# Reading a Binder Interface, Mutation by Mutation

The target is N-(5'-phosphoribosyl)anthranilate isomerase from Metallosphaera.

Target sequence: MTKLKVCGIATLDDAIELAKLNVHMLGFVTDPISPRYVKFDFLNFLKSLTLPLVSVNVFNIREAIRRTPSNFLIQVHRILNDDEMDIMTTYERKFIMYVPMSERYLPYLEKALNLTGMVLLDLERKSDKPDLNFASKVLKDHPEVGIGGGINLDNVREFLKLEPGWIDVSRGVEDFPGKKNLNKVRKLLEVIA

Starting binder, the first parent: MTVEEKKEIIMSGLPPATVARFEDYIEDVKGDDEAKAETFNTAYSEYPKFDSMEEFDDHYSSI

Folding the sequences together gives this model.
Amino acid sequence: MTKLKVCGIATLDDAIELAKLNVHMLGFVTDPISPRYVKFDFLNFLKSLTLPLVSVNVFNIREAIRRTPSNFLIQVHRILNDDEMDIMTTYERKFIMYVPMSERYLPYLEKALNLTGMVLLDLERKSDKPDLNFASKVLKDHPEVGIGGGINLDNVREFLKLEPGWIDVSRGVEDFPGKKNLNKVRKLLEVIA
Amino acid sequence: MTVEEKKEIIMSGLPPATVARFEDYIEDVKGDDEAKAETFNTAYSEYPKFDSMEEFDDHYSSI
Repeated sequence: MTKLKVCGIATLDDAIELAKLNVHMLGFVTDPISPRYVKFDFLNFLKSLTLPLVSVNVFNIREAIRRTPSNFLIQVHRILNDDEMDIMTTYERKFIMYVPMSERYLPYLEKALNLTGMVLLDLERKSDKPDLNFASKVLKDHPEVGIGGGINLDNVREFLKLEPGWIDVSRGVEDFPGKKNLNKVRKLLEVIA
Repeated sequence: MTVEEKKEIIMSGLPPATVARFEDYIEDVKGDDEAKAETFNTAYSEYPKFDSMEEFDDHYSSI
């Protein structure tokens, strides 16, 4: 059964309501590069939630390791060099590693899969189209991998056909950056079920 | 070099809306001015520069 991660949550009300809907994983962008940015201190209001919670970071990874509460996963949403990957492995934290959804990144994908049990294939640029043929090839060997890439109610079935470990949705279920549309999330959960 | 001088140099490579969020991020740092300066230097030294705000948004506005 494919799980649903809702990412880019920026309010406590949305986090609480999404947890009540039984969304499988919640993501919070703690990197100021994003319009969906929340402060690390905001995460402390979420500690009572029992579902998996993720701090999502692009360029502030060392700060994220220091400041993300210990029960959260840390998503690394950029390509790391070998030194950065070595440093990451010195911490007893659970990481989600982003890999661009493109065959040219296959060598990096293989490195990421050796380092962590949680890899997300996603778009490099919002203007890119998701390479679902590549994702399908990856998922045949690694069915636990998550996929994202502009997923919404109109296209979600194309992604679900690949039977990924999870789908990662942000823009496709919001009214605007940082405000989720709970009705759209509810409908996505009905489609997944 | 002062923190303010480093700030101007580093932030000149980021879009204004992103700069504003980084200002808020730095203000949230616990500790004295030295701790804030270290957090600032780390965050901004790692951030790439782009040829245009449109290219920056294409990479990061969806995150």

All structures and binding effects described here are computed estimates, and only experiments could confirm them.

## Round 1

Problem: If histidine in place of Asp28 (helix 2) and phenylalanine in place of Lys30 (the following loop) were made together, would predicted binding to the target suffer?

Solution: Yes, predicted binding would suffer badly. In the parent, Asp28 forms a salt bridge with target Arg67 and packs on target Lys39, while Lys30 pairs with target Asp41. The variant has no reliable modelled placement, so its new contacts cannot be read. Losing two charged partners may be the reason. The parent stays.

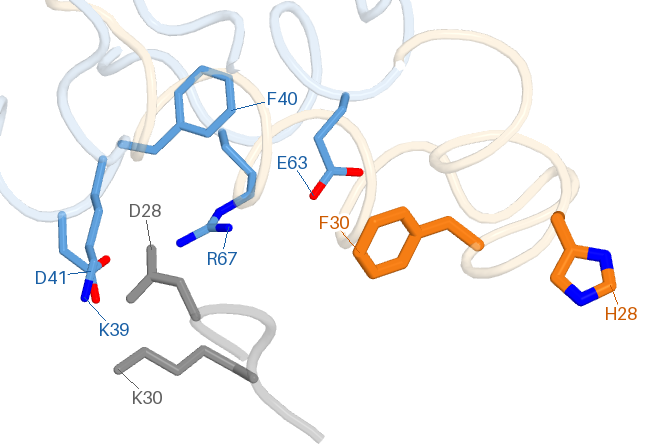
Asp28 to histidine and Lys30 to phenylalanine, laid onto the earlier design's pose, near target Lys39, Phe40, Asp41, Glu63 and Arg67; old side chains are gray, new ones orange and target residues blue. In every panel, a dashed line is a polar contact in that particular model; some don't hold up in repeat predictions, and the text doesn't count them.

## Round 2

Problem: Evaluate the effect of isoleucine in place of Phe22 (helix 2) and leucine in place of Tyr47 (helix 3) on the binder's predicted affinity for the target.

Solution: Predicted affinity increases by a large margin. Phe22 hardly reaches target Pro32, whereas Ile22 packs against it. Leu47 gives up Tyr47's hydrogen bond to target Asp31 and its contact with Ile33, but still packs on target Phe59. Better nonpolar contact at Pro32 may contribute, though the two mutations are not separated. Both carry forward into the new parent.

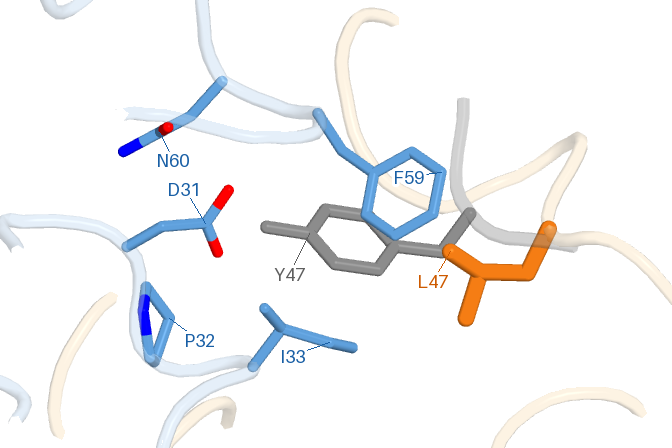
Tyr47 to leucine, with target Asp31, Pro32, Ile33, Phe59 and Asn60.

## Round 3

Problem: Does combining aspartate in place of Arg21 (helix 2) with tyrosine in place of Ser62 (helix 4) help or hurt predicted binding?

Solution: It hurts, severely. The parent's Arg21 side chain hydrogen-bonds to the backbone of target Pro32, Ile33 and Ser34 and packs along Pro32, Ser34, Pro35 and Tyr37. Ser62 packs on target Lys126. The variant's pose is too uncertain to show replacements. Aspartate is shorter and oppositely charged, so it probably cannot do arginine's job. The parent stays.

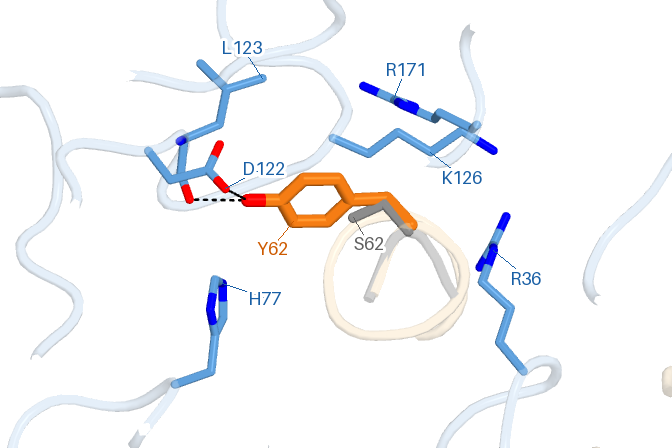
Ser62 to tyrosine, with target Arg36, His77, Asp122, Leu123, Lys126 and Arg171.

## Round 4

Problem: Would the variant with valine in place of Ile22 (helix 2) and phenylalanine in place of Tyr44 (helix 3) be preferred over the parent for engaging the target?

Solution: No, the parent is predicted to bind better. Val22 still packs on target Pro32, and Phe44 still packs on Pro32 and Phe59. What disappears is Tyr44's hydrogen bond to target Asp31, since phenylalanine has no hydroxyl; that loss may explain the decline. Arg21 also loses its contact with Pro35. The parent stays.

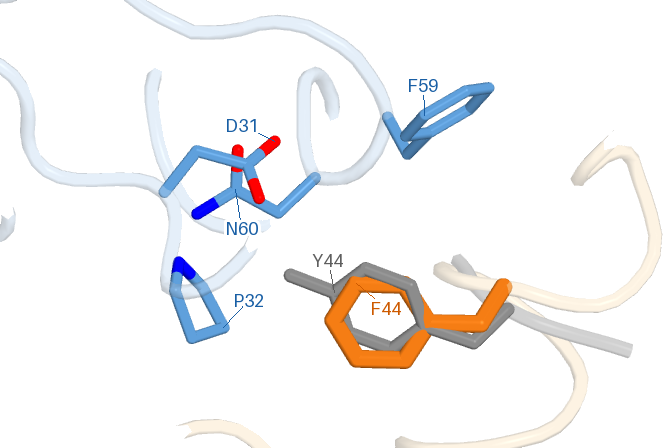
Tyr44 to phenylalanine, with target Asp31, Pro32, Phe59 and Asn60.

## Round 5

Problem: If the binder carried tryptophan in place of Asp28 (helix 2) and phenylalanine in place of Ile63 (the C-terminal loop), would its predicted binding get stronger?

Solution: No, it would weaken instead. Trp28 touches target Lys39, Phe40, Asp41 and Arg67 and hydrogen-bonds to Asp41, yet gives up Asp28's salt bridge with Lys39. Phe63 keeps Ile63's contacts with Val29, Val58 and His77 and adds Ser34. More contact does not pay here, perhaps because a neutral side chain cannot replace the charge pairing. The parent stays.

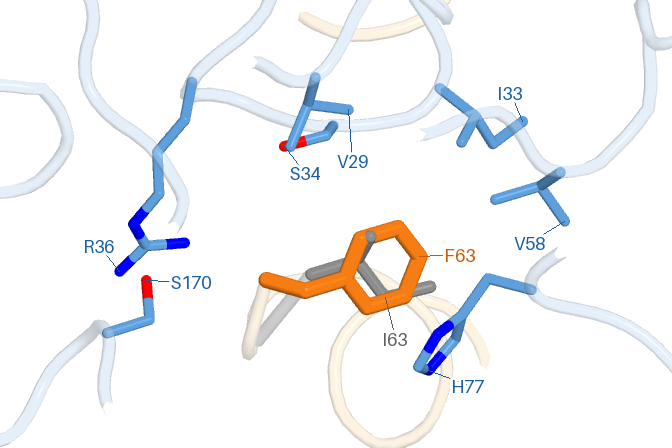
Ile63 to phenylalanine, with target Val29, Ile33, Ser34, Arg36, Val58, His77 and Ser170.

## Round 6

Problem: If glutamate in place of Arg21 and leucine in place of Asp24, both on helix 2, were made, would predicted binding to the target suffer?

Solution: Yes, it would suffer greatly. Arg21 holds the backbone of target Pro32, Ile33 and Ser34, and Asp24 forms a salt bridge with target Lys39. The model gives no trustworthy placement for the variant. Reversing one charge and removing another plausibly undoes this region, although neither mutation is tested alone. The parent stays.

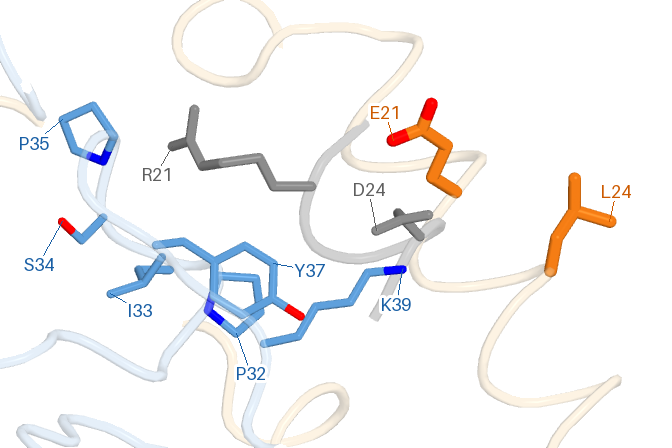
Arg21 to glutamate and Asp24 to leucine, laid onto the earlier design's pose, with target Pro32, Ile33, Ser34, Pro35, Tyr37 and Lys39.

## Round 7

Problem: Evaluate the effect of tyrosine in place of Thr39 (helix 3) and tyrosine in place of His59 (helix 4) on the binder's predicted affinity for the target.

Solution: Predicted affinity increases. Thr39 only packs on target Glu63; Tyr39 packs on Asp31, Pro32, Phe59 and Asn60 and hydrogen-bonds to Asp31 and the backbone of Ile33. Tyr59 keeps His59's contact with target Arg125, adds Glu124 and hydrogen-bonds to Tyr98. Large aromatic side chains that also carry a hydroxyl seem to suit both places, but the gain cannot be divided between them. Both carry forward into the new parent.

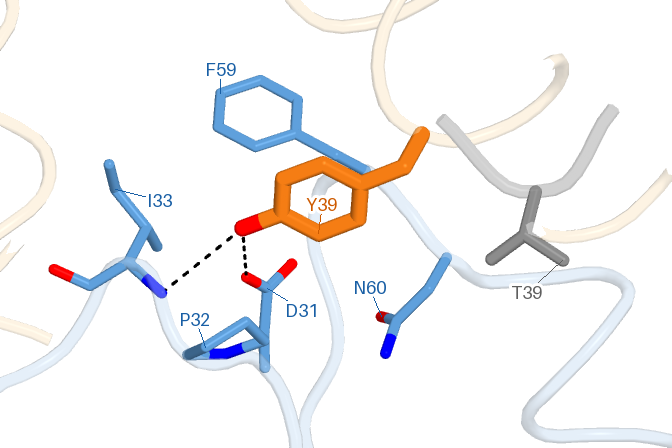
Thr39 to tyrosine, with the old binder laid onto the new pose, near target Asp31, Pro32, Ile33, Phe59 and Asn60.

## Round 8

Problem: Does alanine in place of Thr42 (helix 3) with valine in place of Ile63 (the C-terminal loop) help or hurt predicted binding?

Solution: Neither; the prediction is about level. Ala42 keeps target Phe59 but loses Arg78. Val63 keeps its backbone hydrogen bonds to target Ser34 and Arg36 and packs on Val29, Val58 and His77. Valine is close to isoleucine in character, which may be why little changes. The parent stays.

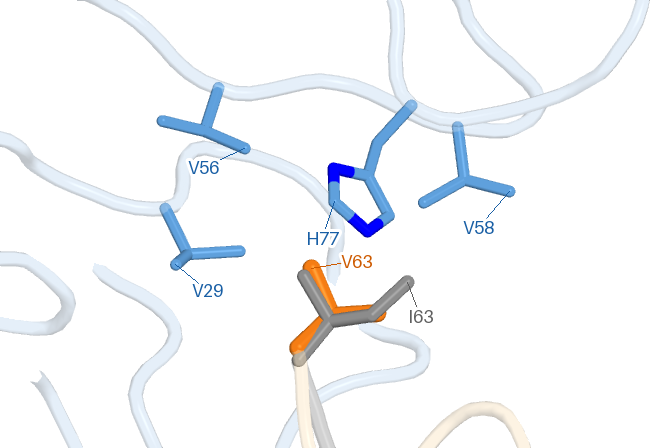
Ile63 to valine, with target Val29, Val56, Val58 and His77.

## Round 9

Problem: Would the variant with isoleucine in place of Glu38 (helix 3) and glutamate in place of Tyr60 (helix 4) be preferred over the parent for engaging the target?

Solution: No, the parent is predicted to bind better. Glu38 hydrogen-bonds to the backbone of target Ile61, Arg62 and Glu63; Ile38 keeps only packing on Asn60. Tyr60 packs on target Ile33, Val58 and Phe59, while Glu60 touches just Pro35. Lost polar and aromatic contacts may both matter, and this round cannot rank them. The parent stays.

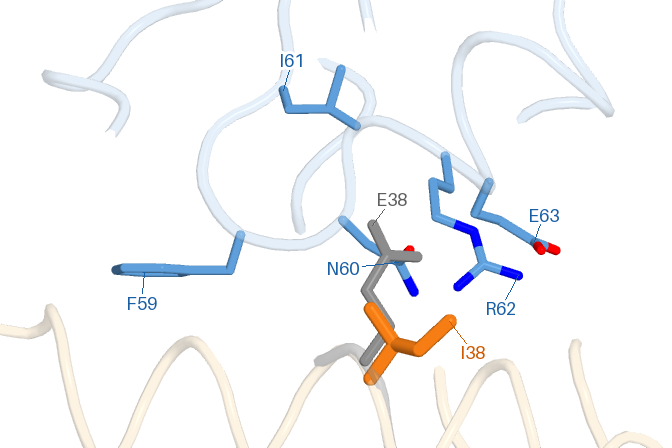
Glu38 to isoleucine, with target Phe59, Asn60, Ile61, Arg62 and Glu63.

## Round 10

Problem: If the binder carried tryptophan in place of Ile22 (helix 2) and tryptophan in place of Ser61 (helix 4), would its predicted binding get stronger?

Solution: No, it would weaken. Trp22 packs on target Pro32 and Ile33, and Trp61 adds Pro35, Lys126 and Pro177 while keeping its backbone hydrogen bond to Arg36. Meanwhile Leu14 and Thr18 of the binder lose Ile33. The bulk may disturb neighboring contacts. The parent stays.

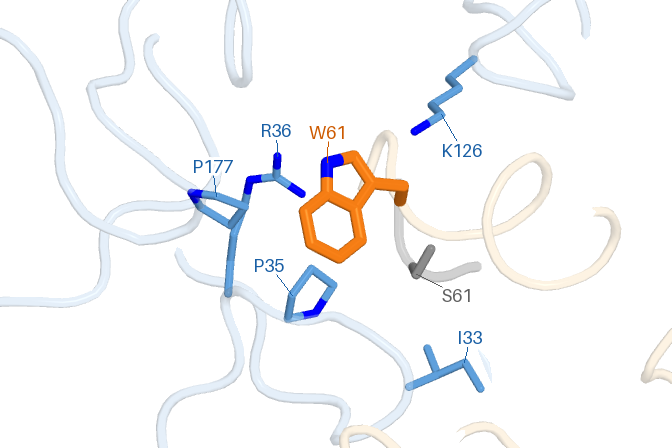
Ser61 to tryptophan, with target Ile33, Pro35, Arg36, Lys126 and Pro177.

## Round 11

Problem: If glutamine in place of Glu38 and isoleucine in place of Glu46, both on helix 3, were made, would predicted binding to the target suffer?

Solution: No, it would hold roughly steady. Gln38 loses the hydrogen bonds to the backbone of target Ile61, Arg62 and Glu63 but still packs on Asn60. Ile46 keeps Phe59 and loses Arg78. The contacts alone do not explain why these losses cost so little. The parent stays.

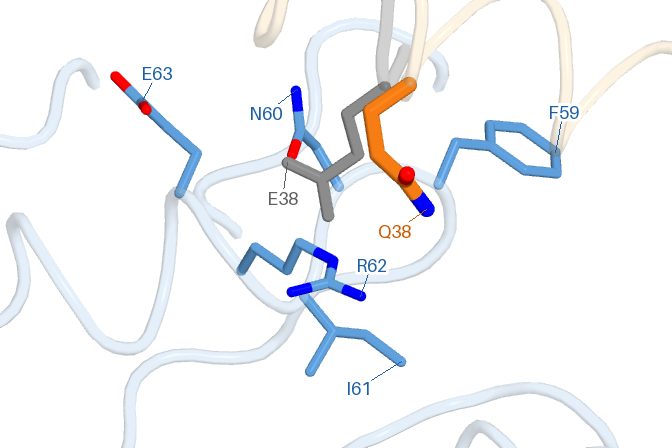
Glu38 to glutamine, with target Phe59, Asn60, Ile61, Arg62 and Glu63.

## Round 12

Problem: Evaluate the effect of asparagine in place of Glu46 (helix 3) and aspartate in place of Ser62 (helix 4) on the binder's predicted affinity for the target.

Solution: There is no discernible effect on predicted affinity. Asn46 still packs on target Phe59 but not Arg78. Asp62 keeps Lys126, gains a salt bridge with Arg171 and makes a backbone hydrogen bond to Arg36. The new charge pairing may simply offset small losses elsewhere. The parent stays.

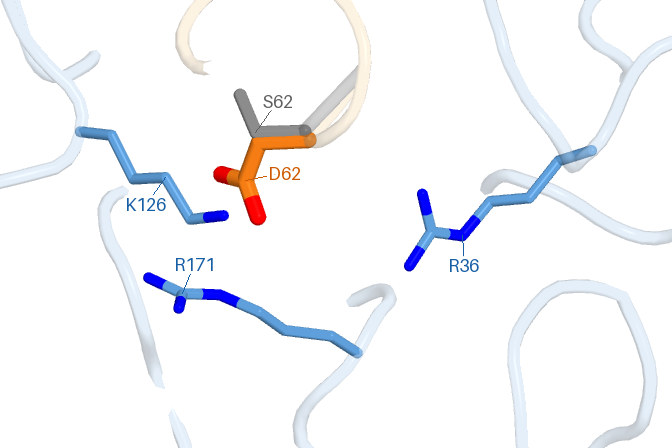
Ser62 to aspartate, with target Arg36, Lys126 and Arg171.

## Round 13

Problem: Does arginine in place of Val29 (helix 2) with glutamate in place of Tyr60 (helix 4) help or hurt predicted binding?

Solution: Neither; it comes out about even. Arg29 forms a salt bridge with target Glu63, though it also sits near the like-charged Arg67. Glu60 again trades target Ile33, Val58 and Phe59 for Pro35. The new salt bridge may compensate for the lost aromatic packing. The parent stays.

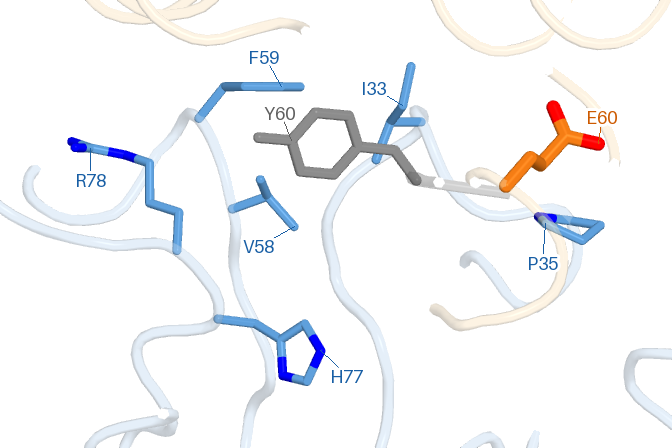
Tyr60 to glutamate, with target Ile33, Pro35, Val58, Phe59, His77 and Arg78.

## Round 14

Problem: Would the variant with histidine in place of Tyr25 (helix 2) and asparagine in place of Tyr60 (helix 4) be preferred over the parent for engaging the target?

Solution: No, the parent is predicted to bind far better. His25 still packs on target Pro32 and Tyr37 and hydrogen-bonds to Tyr37 and Glu63, but the whole modelled pose shifts. Asn60 hydrogen-bonds to the backbone of Ile33 and loses the packing on Ile33, Val58 and Phe59. Replacing two large aromatics with smaller side chains may loosen the fit. The parent stays.

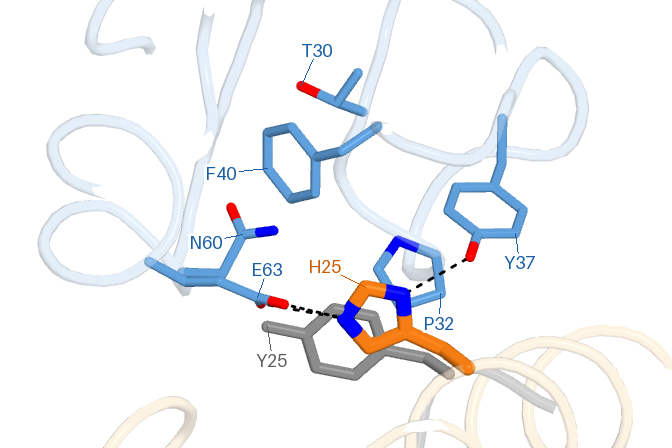
Tyr25 to histidine, with target Thr30, Pro32, Tyr37, Phe40, Asn60 and Glu63.

## Round 15

Problem: If the binder carried glutamate in place of Asp28 (helix 2) and tyrosine in place of Asp32 (the following loop), would its predicted binding get stronger?

Solution: No, it would weaken markedly. Asp28 pairs with target Arg67 and Asp32 with target Arg66. Glu28 keeps the negative charge but is longer; Tyr32 drops the charge. With no dependable pose for the variant, the contacts cannot show which change matters. The parent stays.

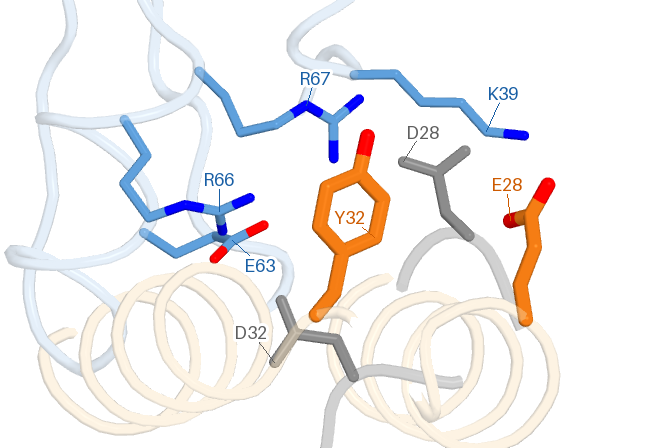
Asp28 to glutamate and Asp32 to tyrosine, laid onto the earlier design's pose, with target Lys39, Glu63, Arg66 and Arg67.

## Round 16

Problem: If arginine in place of Thr18 and glutamate in place of Asp24, both on helix 2, were made, would predicted binding to the target suffer?

Solution: Yes, it would suffer. Yet Arg18 still packs on target Ile33, and Glu24 keeps the salt bridge with Lys39 while also packing on it. The listed contacts do not account for the decline. The parent stays.

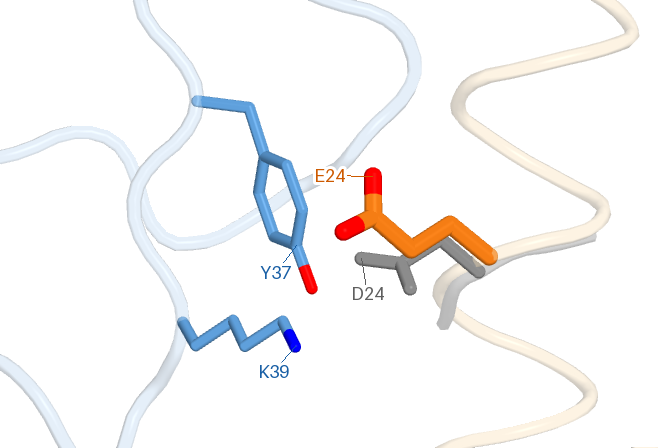
Asp24 to glutamate, with target Tyr37 and Lys39.

## The resulting design

The best design overall is the parent from Round 7, carrying Ile22, Leu47, Tyr39 and Tyr59. It is predicted to bind far better than the starting binder.

Final binder: MTVEEKKEIIMSGLPPATVARIEDYIEDVKGDDEAKAEYFNTAYSELPKFDSMEEFDDYYSSI

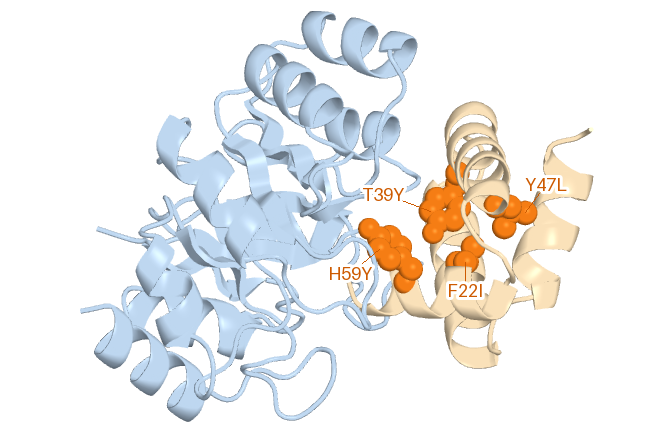
The whole final complex, with the target pale blue, the binder pale orange and the side chains that differ from the start as orange spheres.

## What does this target want from a binder?

The predictions favor a positively charged Arg21 facing the target's Pro32 to Tyr37 loop: both acidic replacements accompany large losses. They also favor aspartate at 24 and 28, near target Lys39 and Arg67. Every replacement tried there fares worse, even glutamate, though always alongside another mutation.

Around target Pro32 and Phe59, the favored side chains are a mid-sized nonpolar one at 22, leucine at 47, and tyrosines at 39 and 44. Tyr25 also looks worth keeping. At the far edge, Tyr59 suits target Tyr98, Glu124 and Arg125.

Some positions appear more forgiving. Position 46 accepts isoleucine or asparagine, 63 accepts valine, and 62 accepts aspartate. Position 38 tolerates glutamine, while isoleucine there is doubtful. Tyr60 can become glutamate alongside Arg29, but its other replacements come in losing pairs.

What to avoid is acidic residues at 21, loss of the aspartates on helix 2, and added bulk for its own sake: the tryptophan variants gain contacts yet are predicted to bind less well. Because mutations came in pairs, these lessons remain tentative for single positions.